The target is a thioredoxin-like fold domain-containing protein from a Thorarchaeota archaeon. Its binding site is one face of a helix, together with neighboring strands and loops.

Target sequence: MDKKVKVTVFLPVGVCGCSQTGFLQRVYMAVQKHSDIVEYDEASADSEAAKKAGVSYRGVLVGSRLLQANPTVQMIEEAILAEAEQMRKR

Starting design, a 69-residue minibinder: SEDEEIKKQAEILDKAVDIVREEIKKGKLDLKDEKALKKFIKEILKERFKYPKNVNLKLAIKFVLRMVQ

Binder helices 1 and 3 lie against the target helix that carries L24, Q25, Y28, M29, Q32 and K33, and helix 3 also reaches target strand residues Y40 and E42. Each mutation is made in the binder and compared with the baseline, meaning the best design so far. All structures here come from modelling, and all effects on binding are computed from them rather than measured.

Q: What does F63V, in helix 3, do to the starting design?

A: It is predicted to improve binding. The phenylalanine rests against target L24, V27, Y28 and Y40, whereas valine reaches only L24 and Y28. Elsewhere, binder I6 gains contact with target Q32, binder Q9 and A10 settle against target Y28, and binder Y51 loses its hydrogen bond to that tyrosine. A smaller nonpolar side chain may let helix 1 fit more closely. This mutant becomes the baseline.

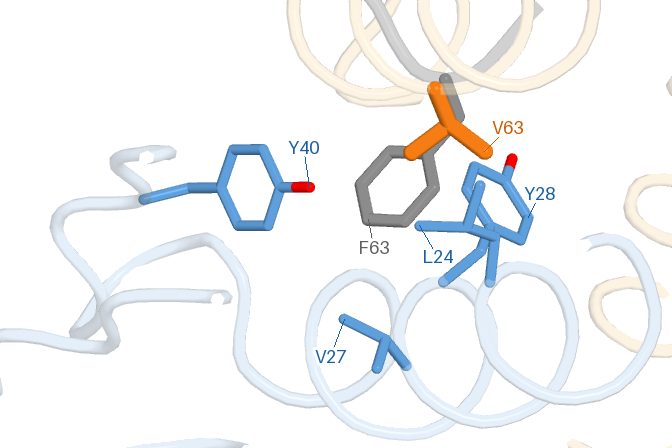
F63V beside target L24, V27, Y28 and Y40, with the old side chain gray, the new one orange and target residues blue. Dashes in these pictures mark polar contacts in a single prediction; some don't hold up in repeat predictions, and the text doesn't count them.

Q: How does K7E, a charge reversal in helix 1, fare?

A: Predicted binding is far weaker. The lysine lies against target M29, while glutamate instead forms a salt bridge with target R26. Binder Q9 loses both its hydrogen bond and its packing with target Y28, and binder I6 leaves target Q32. The new charge pair may draw helix 1 out of a better position. The baseline keeps K7.

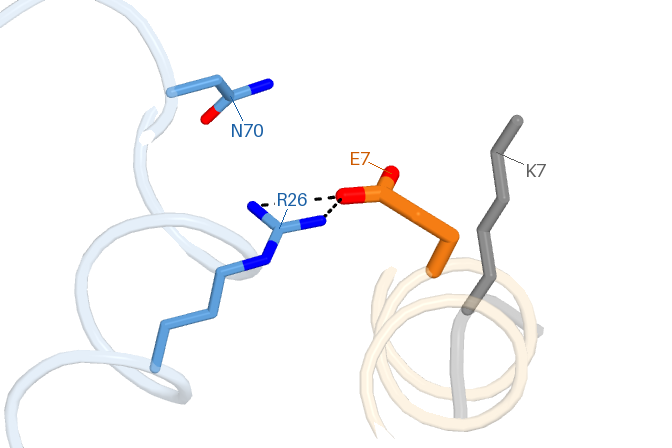
K7E with target R26 and N70, the old binder overlaid on the new pose.

Q: What happens when Y51F removes a hydroxyl from a binder loop?

A: The mutant ranks far higher. Either ring only grazes target Y28, and the one other change is that binder A10 stops packing against that residue, so the contacts do not explain the gain. One possibility is that the hydroxyl, no longer bonded to the target after F63V, is costly to shield from water. The baseline now carries F63V and Y51F.

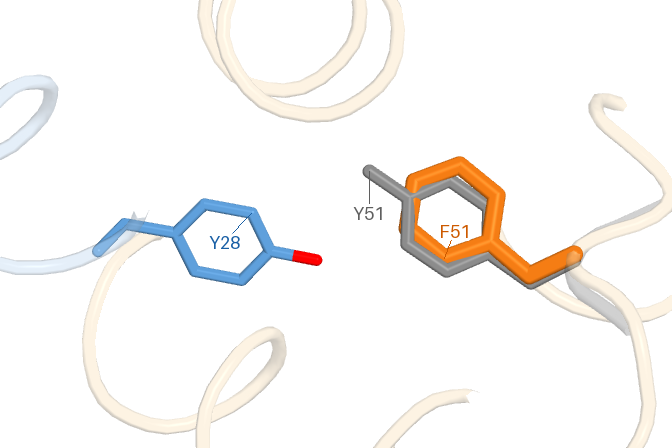
Y51F shown with target Y28.

Q: How does Q9R, in helix 1, compare with the baseline?

A: It underperforms by a wide margin in silico. Glutamine both hydrogen-bonds to target Y28 and packs against it, but arginine hardly meets it. Binder A10 shifts its packing from target Q25 to Y28, binder I6 leaves Y28, and the backbone hydrogen bond between binder N56 and target Q32 disappears. The longer, charged side chain seems unable to reproduce glutamine's geometry, and Q9 stays.

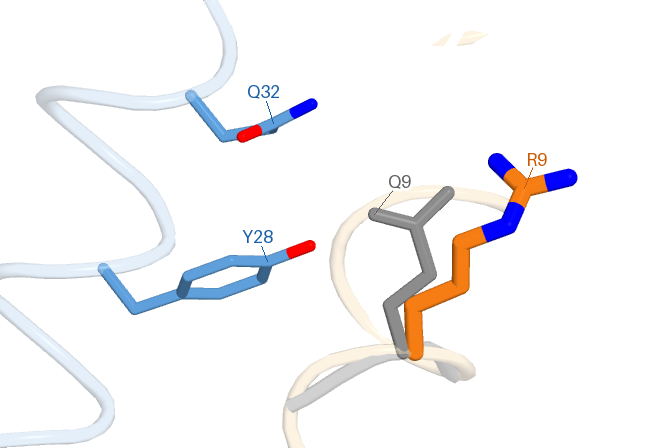
Q9R beside target Y28 and Q32.

Q: What comes of K62R, which swaps one basic residue for another in helix 3?

A: Predicted binding is about the same. Arginine keeps lysine's contact with target Y40, and adds a hydrogen bond to that residue's backbone and a salt bridge with target D41. Such bonds may only repay the cost of displacing water and immobilizing a flexible side chain. The mutation is not carried forward.

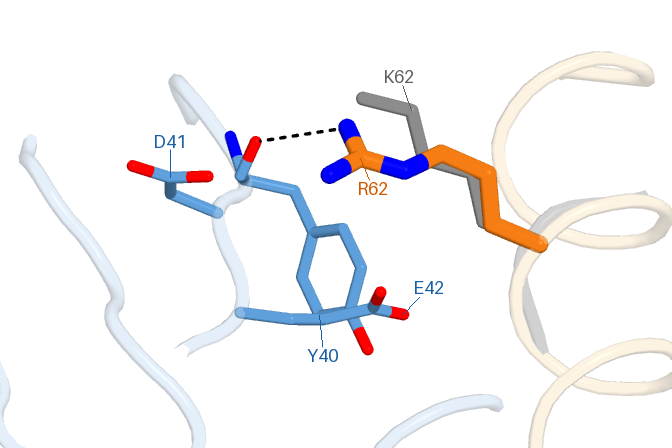
K62R with target Y40, D41 and E42.

Q: What is the effect of Q9Y, which puts an aromatic ring in helix 1?

A: It is predicted to be very harmful. Tyrosine still lies against target Y28, but the hydrogen bond is gone. Binder A10 gains contact with Y28 while binder I6 loses it. Although tyrosine has a polar tip, its rigid ring probably holds that tip in an unsuitable place to stand in for the amide. The baseline is unchanged.

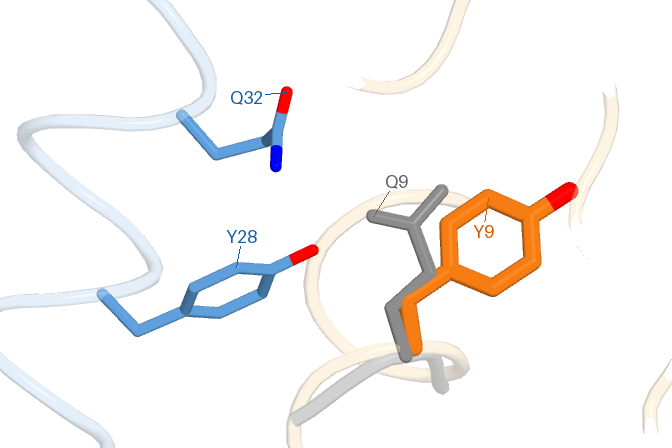
Q9Y next to target Y28 and Q32.

Q: Does trimming a loop residue with V55A make a difference?

A: The mutant ranks about level with the baseline. Valine only brushes target Y28 and Q32, and alanine keeps a faint contact with Q32, so the removed methyl groups appear to contribute little. Binder I6 also loses its packing against target Y28, at no evident cost. V55 is retained.

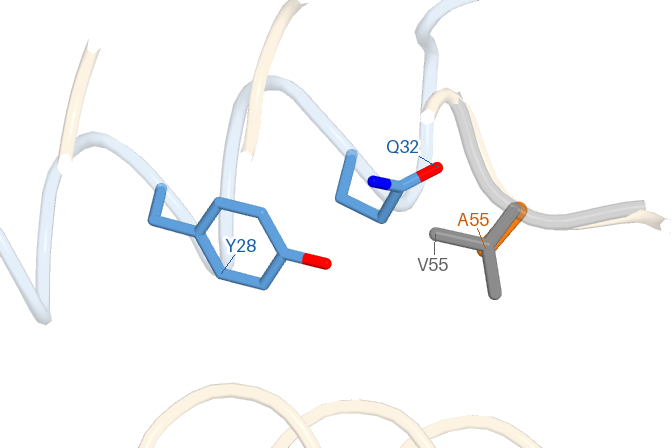
V55A with target Y28 and Q32.

Q: How does I6L, which moves a side-chain branch in helix 1, perform?

A: It is predicted to be harmless, though no help. Leucine covers target M29, Q32 and K33 as isoleucine does, but misses Y28, while binder E2 comes to rest against target K33. Either hydrophobic shape seems to suit the methionine and the carbon stretches of its polar neighbors. The baseline keeps I6.

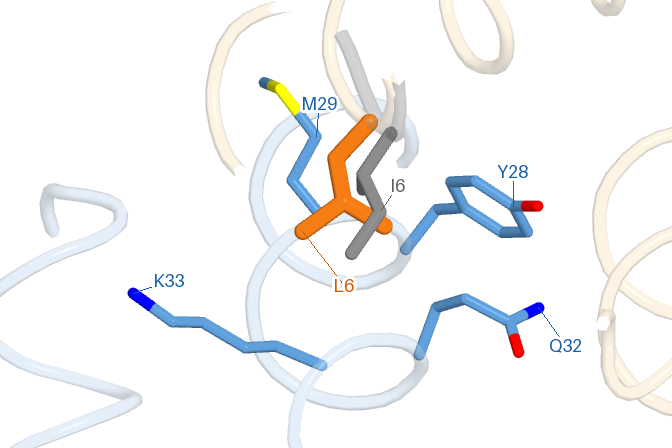
I6L among target Y28, M29, Q32 and K33.

Q: What follows from L59Y in helix 3?

A: This mutant ranks far lower. Leucine nestles among target Y28, V31, Q32 and Y40, where the target's helix meets a strand. With tyrosine, the modelling yields no reliable placement, so its contacts cannot be described. A larger ring with a polar tip plausibly does not fit this mostly nonpolar hollow. L59 stays.

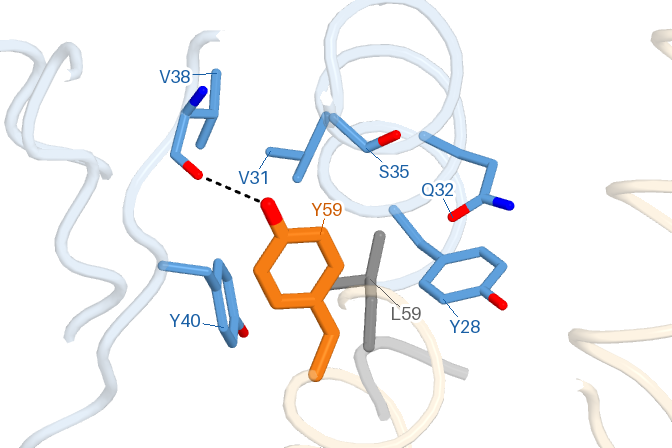
L59Y with target Y28, V31, Q32, S35, V38 and Y40.

Q: And N54Y, in a binder loop?

A: Predicted binding hardly moves. Asparagine and tyrosine each make only glancing contact with target Q32. The position appears too far from the target for a bigger ring to bury useful surface, and the mutation is left out.

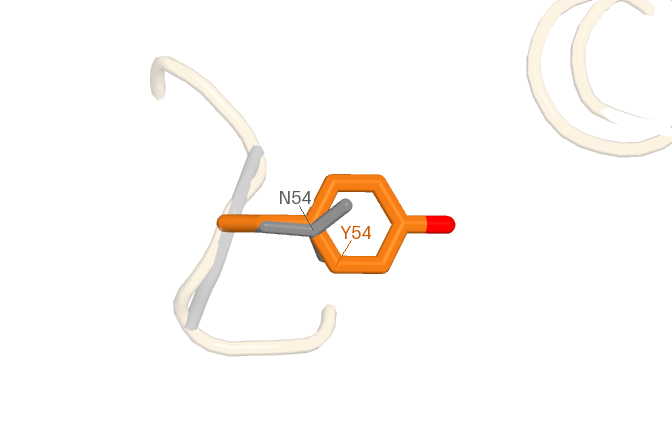
N54Y, with no target residue near enough to be drawn.

Q: What does E2A do at the start of helix 1?

A: It performs on a par with the baseline in silico. Glutamate only skims target K33, and alanine has no lasting contact with the target. Opposite charges that meet so loosely are probably screened by water, leaving little to lose. The baseline keeps E2.

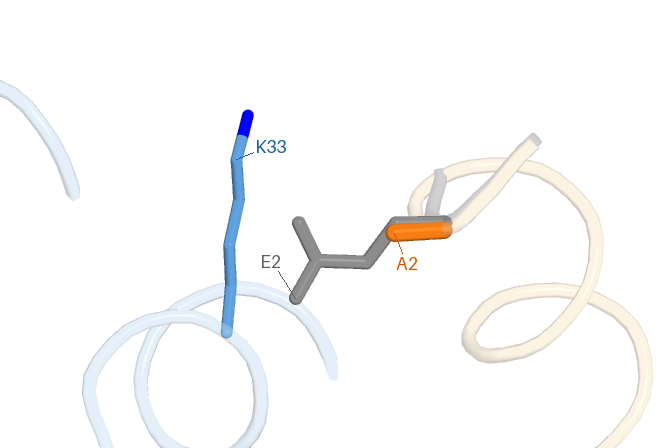
E2A shown with target K33.

Q: Where does E11Y, an aromatic for an acid in helix 1, rank?

A: It ranks roughly even with the baseline. Tyrosine packs against target Q25, which glutamate scarcely reaches. Laying a ring on a polar side chain at the rim of the interface may offer little hydrophobic reward. The mutation is not adopted.

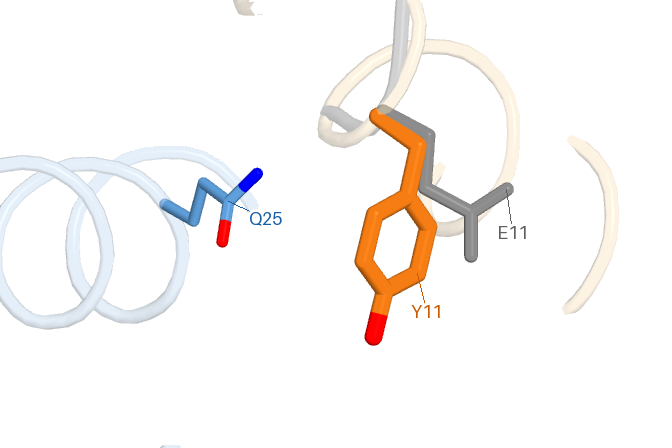
E11Y beside target Q25.

Q: What happens when E2P places a proline near the binder's N-terminus?

A: The mutation is predicted to be neutral. Glutamate's marginal contact with target K33 goes, and proline forms no stable one of its own. Proline is often tolerated in a helix's first turn, where its missing backbone NH matters little. Together with E2A, this suggests that the position does little for the interface. E2 remains.

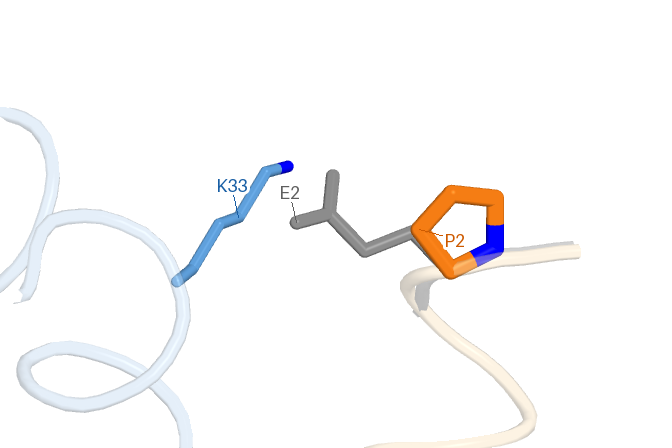
E2P shown with target K33.

Q: How does the design respond to K62Y in helix 3?

A: The mutation is predicted to impair binding severely. Tyrosine keeps lysine's contact with target Y40 and adds target V9, while binder A10 loses its packing against target Q25. These changes alone hardly explain so large a drop. Since arginine is tolerated, the position may need flexibility or a positive charge near acidic target D41 and E42. K62 stays.

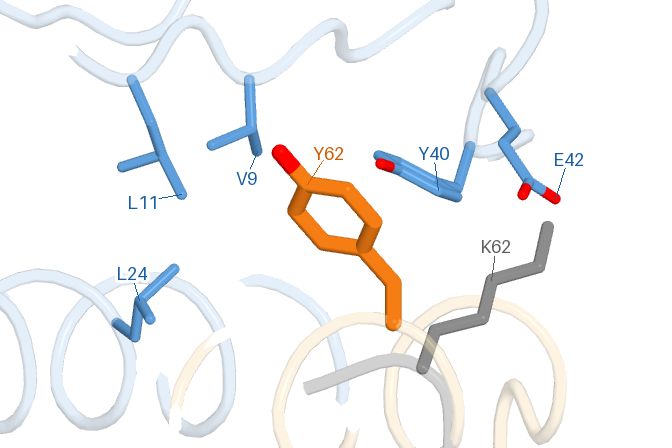
K62Y with target V9, L11, L24, Y40 and E42.

Q: What about Q9N, which shortens an amide side chain in helix 1?

A: Predicted binding is much weaker. Asparagine packs against target Y28 but does not form glutamine's hydrogen bond, presumably for lack of reach. Binder I6 and M67 also lose contact with target Y28 and Q25, respectively. Binder R21 now touches target C18, and binder Q69 bonds to target G17 backbone to backbone, but these gains evidently do not compensate. The baseline stands.

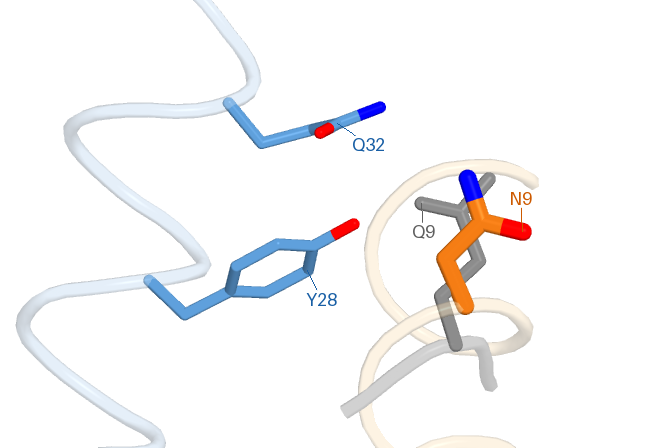
Q9N near target Y28 and Q32.

Q: How does Q9L, with a nonpolar side chain of similar size, compare?

A: It underperforms the baseline in silico. Leucine preserves packing with target Y28, but its side chain cannot hydrogen-bond. Binder I6 leaves Y28, binder A10 trades packing on target Q25 for Y28, and binder N56 loses its backbone bond with target Q32. Binder E2 and R21 pick up target K33 and C18, respectively. Every replacement for Q9 lacks the hydrogen bond to Y28, making that loss the likeliest shared cause. Glutamine is kept.

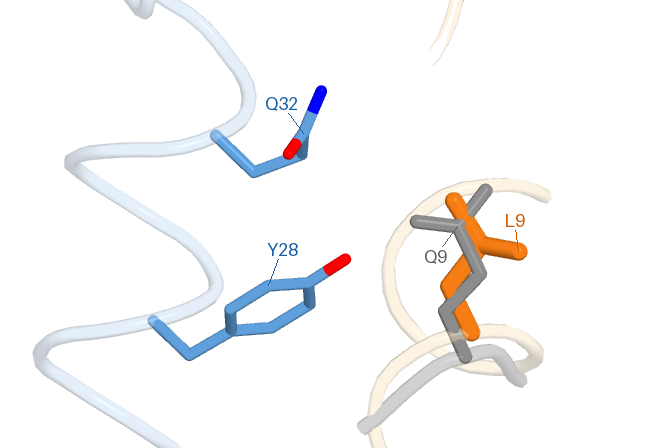
Q9L alongside target Y28 and Q32.

Q: What is the result of V63H in helix 3?

A: The mutant ranks much lower. Histidine touches target L24 and Y28 just as valine does, and binder R21 gains target C18. However, target Q25 loses its backbone hydrogen bond with binder A10 and its packing with binder A10 and M67. Both phenylalanine and histidine trail valine, suggesting that a ring crowds this spot, and burying histidine's polar nitrogens may add to the cost. V63 stays.

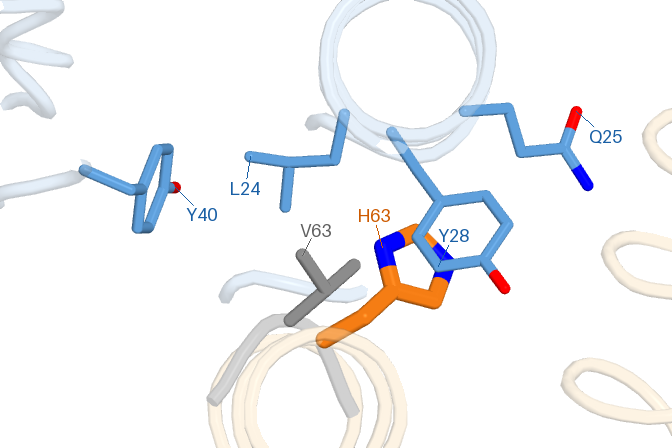
V63H with target L24, Q25, Y28 and Y40.

Q: Does K7R, in helix 1, change anything?

A: Predicted binding is essentially unchanged. Arginine lies against target M29 as lysine does. Set beside K7E, this suggests that a long, positively charged side chain suits the position, perhaps because it covers the methionine without being drawn toward target R26. The baseline keeps K7.

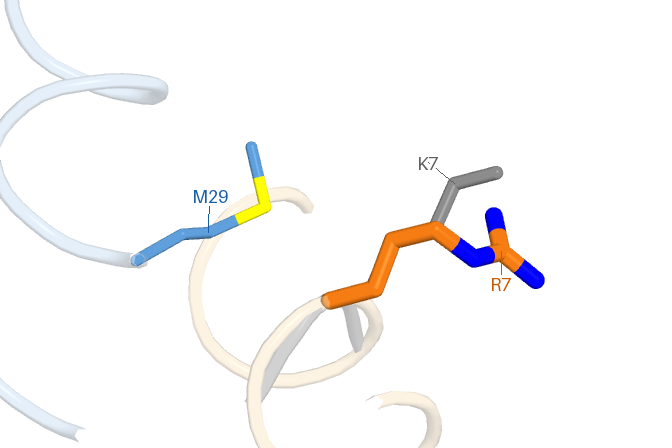
K7R beside target M29.

The best design overall carries F63V and Y51F. It far outperforms the starting design in silico, and its interface is predicted with confidence.

Final sequence: SEDEEIKKQAEILDKAVDIVREEIKKGKLDLKDEKALKKFIKEILKERFKFPKNVNLKLAIKVVLRMVQ

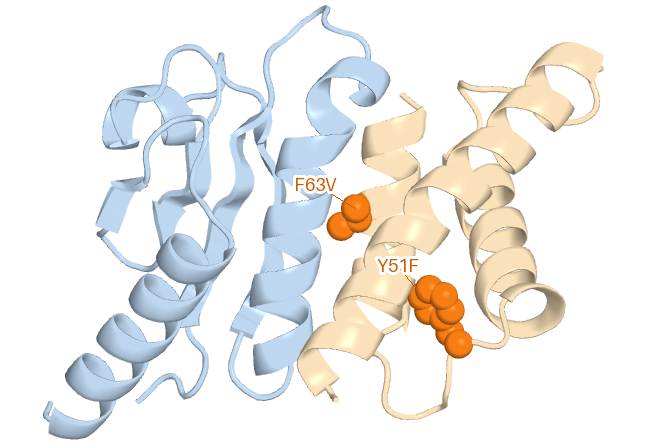
The whole final complex, with the target pale blue, the binder pale orange and the side chains changed by F63V and Y51F as orange spheres.

Against this target, the predictions favor a binder that surrounds target Y28 with aliphatic side chains and a well-placed amide. On the binder, that means glutamine at 9 for the hydrogen bond, leucine at 59 and a compact valine at 63. They also favor isoleucine or leucine at 6, lysine or arginine at 7 and 62, and phenylalanine over tyrosine at 51, at least alongside V63.

Several binder residues that were never mutated complete the modelled interface. D3 and R66 form salt bridges with target K33 and E42, A10 and D14 hydrogen-bond with target Q25, L13 rests on target Y28, and N56 and M67 make backbone bonds with target Q32 and C18.

Binder positions 2, 11, 54 and 55 accept the mutations tried without predicted benefit. The predictions disfavor replacing Q9, putting glutamate at 7, or placing bulky rings at 59, 62 or 63. They reward preserving the fit around target Y28 and Q25 more than adding contacts at the rim.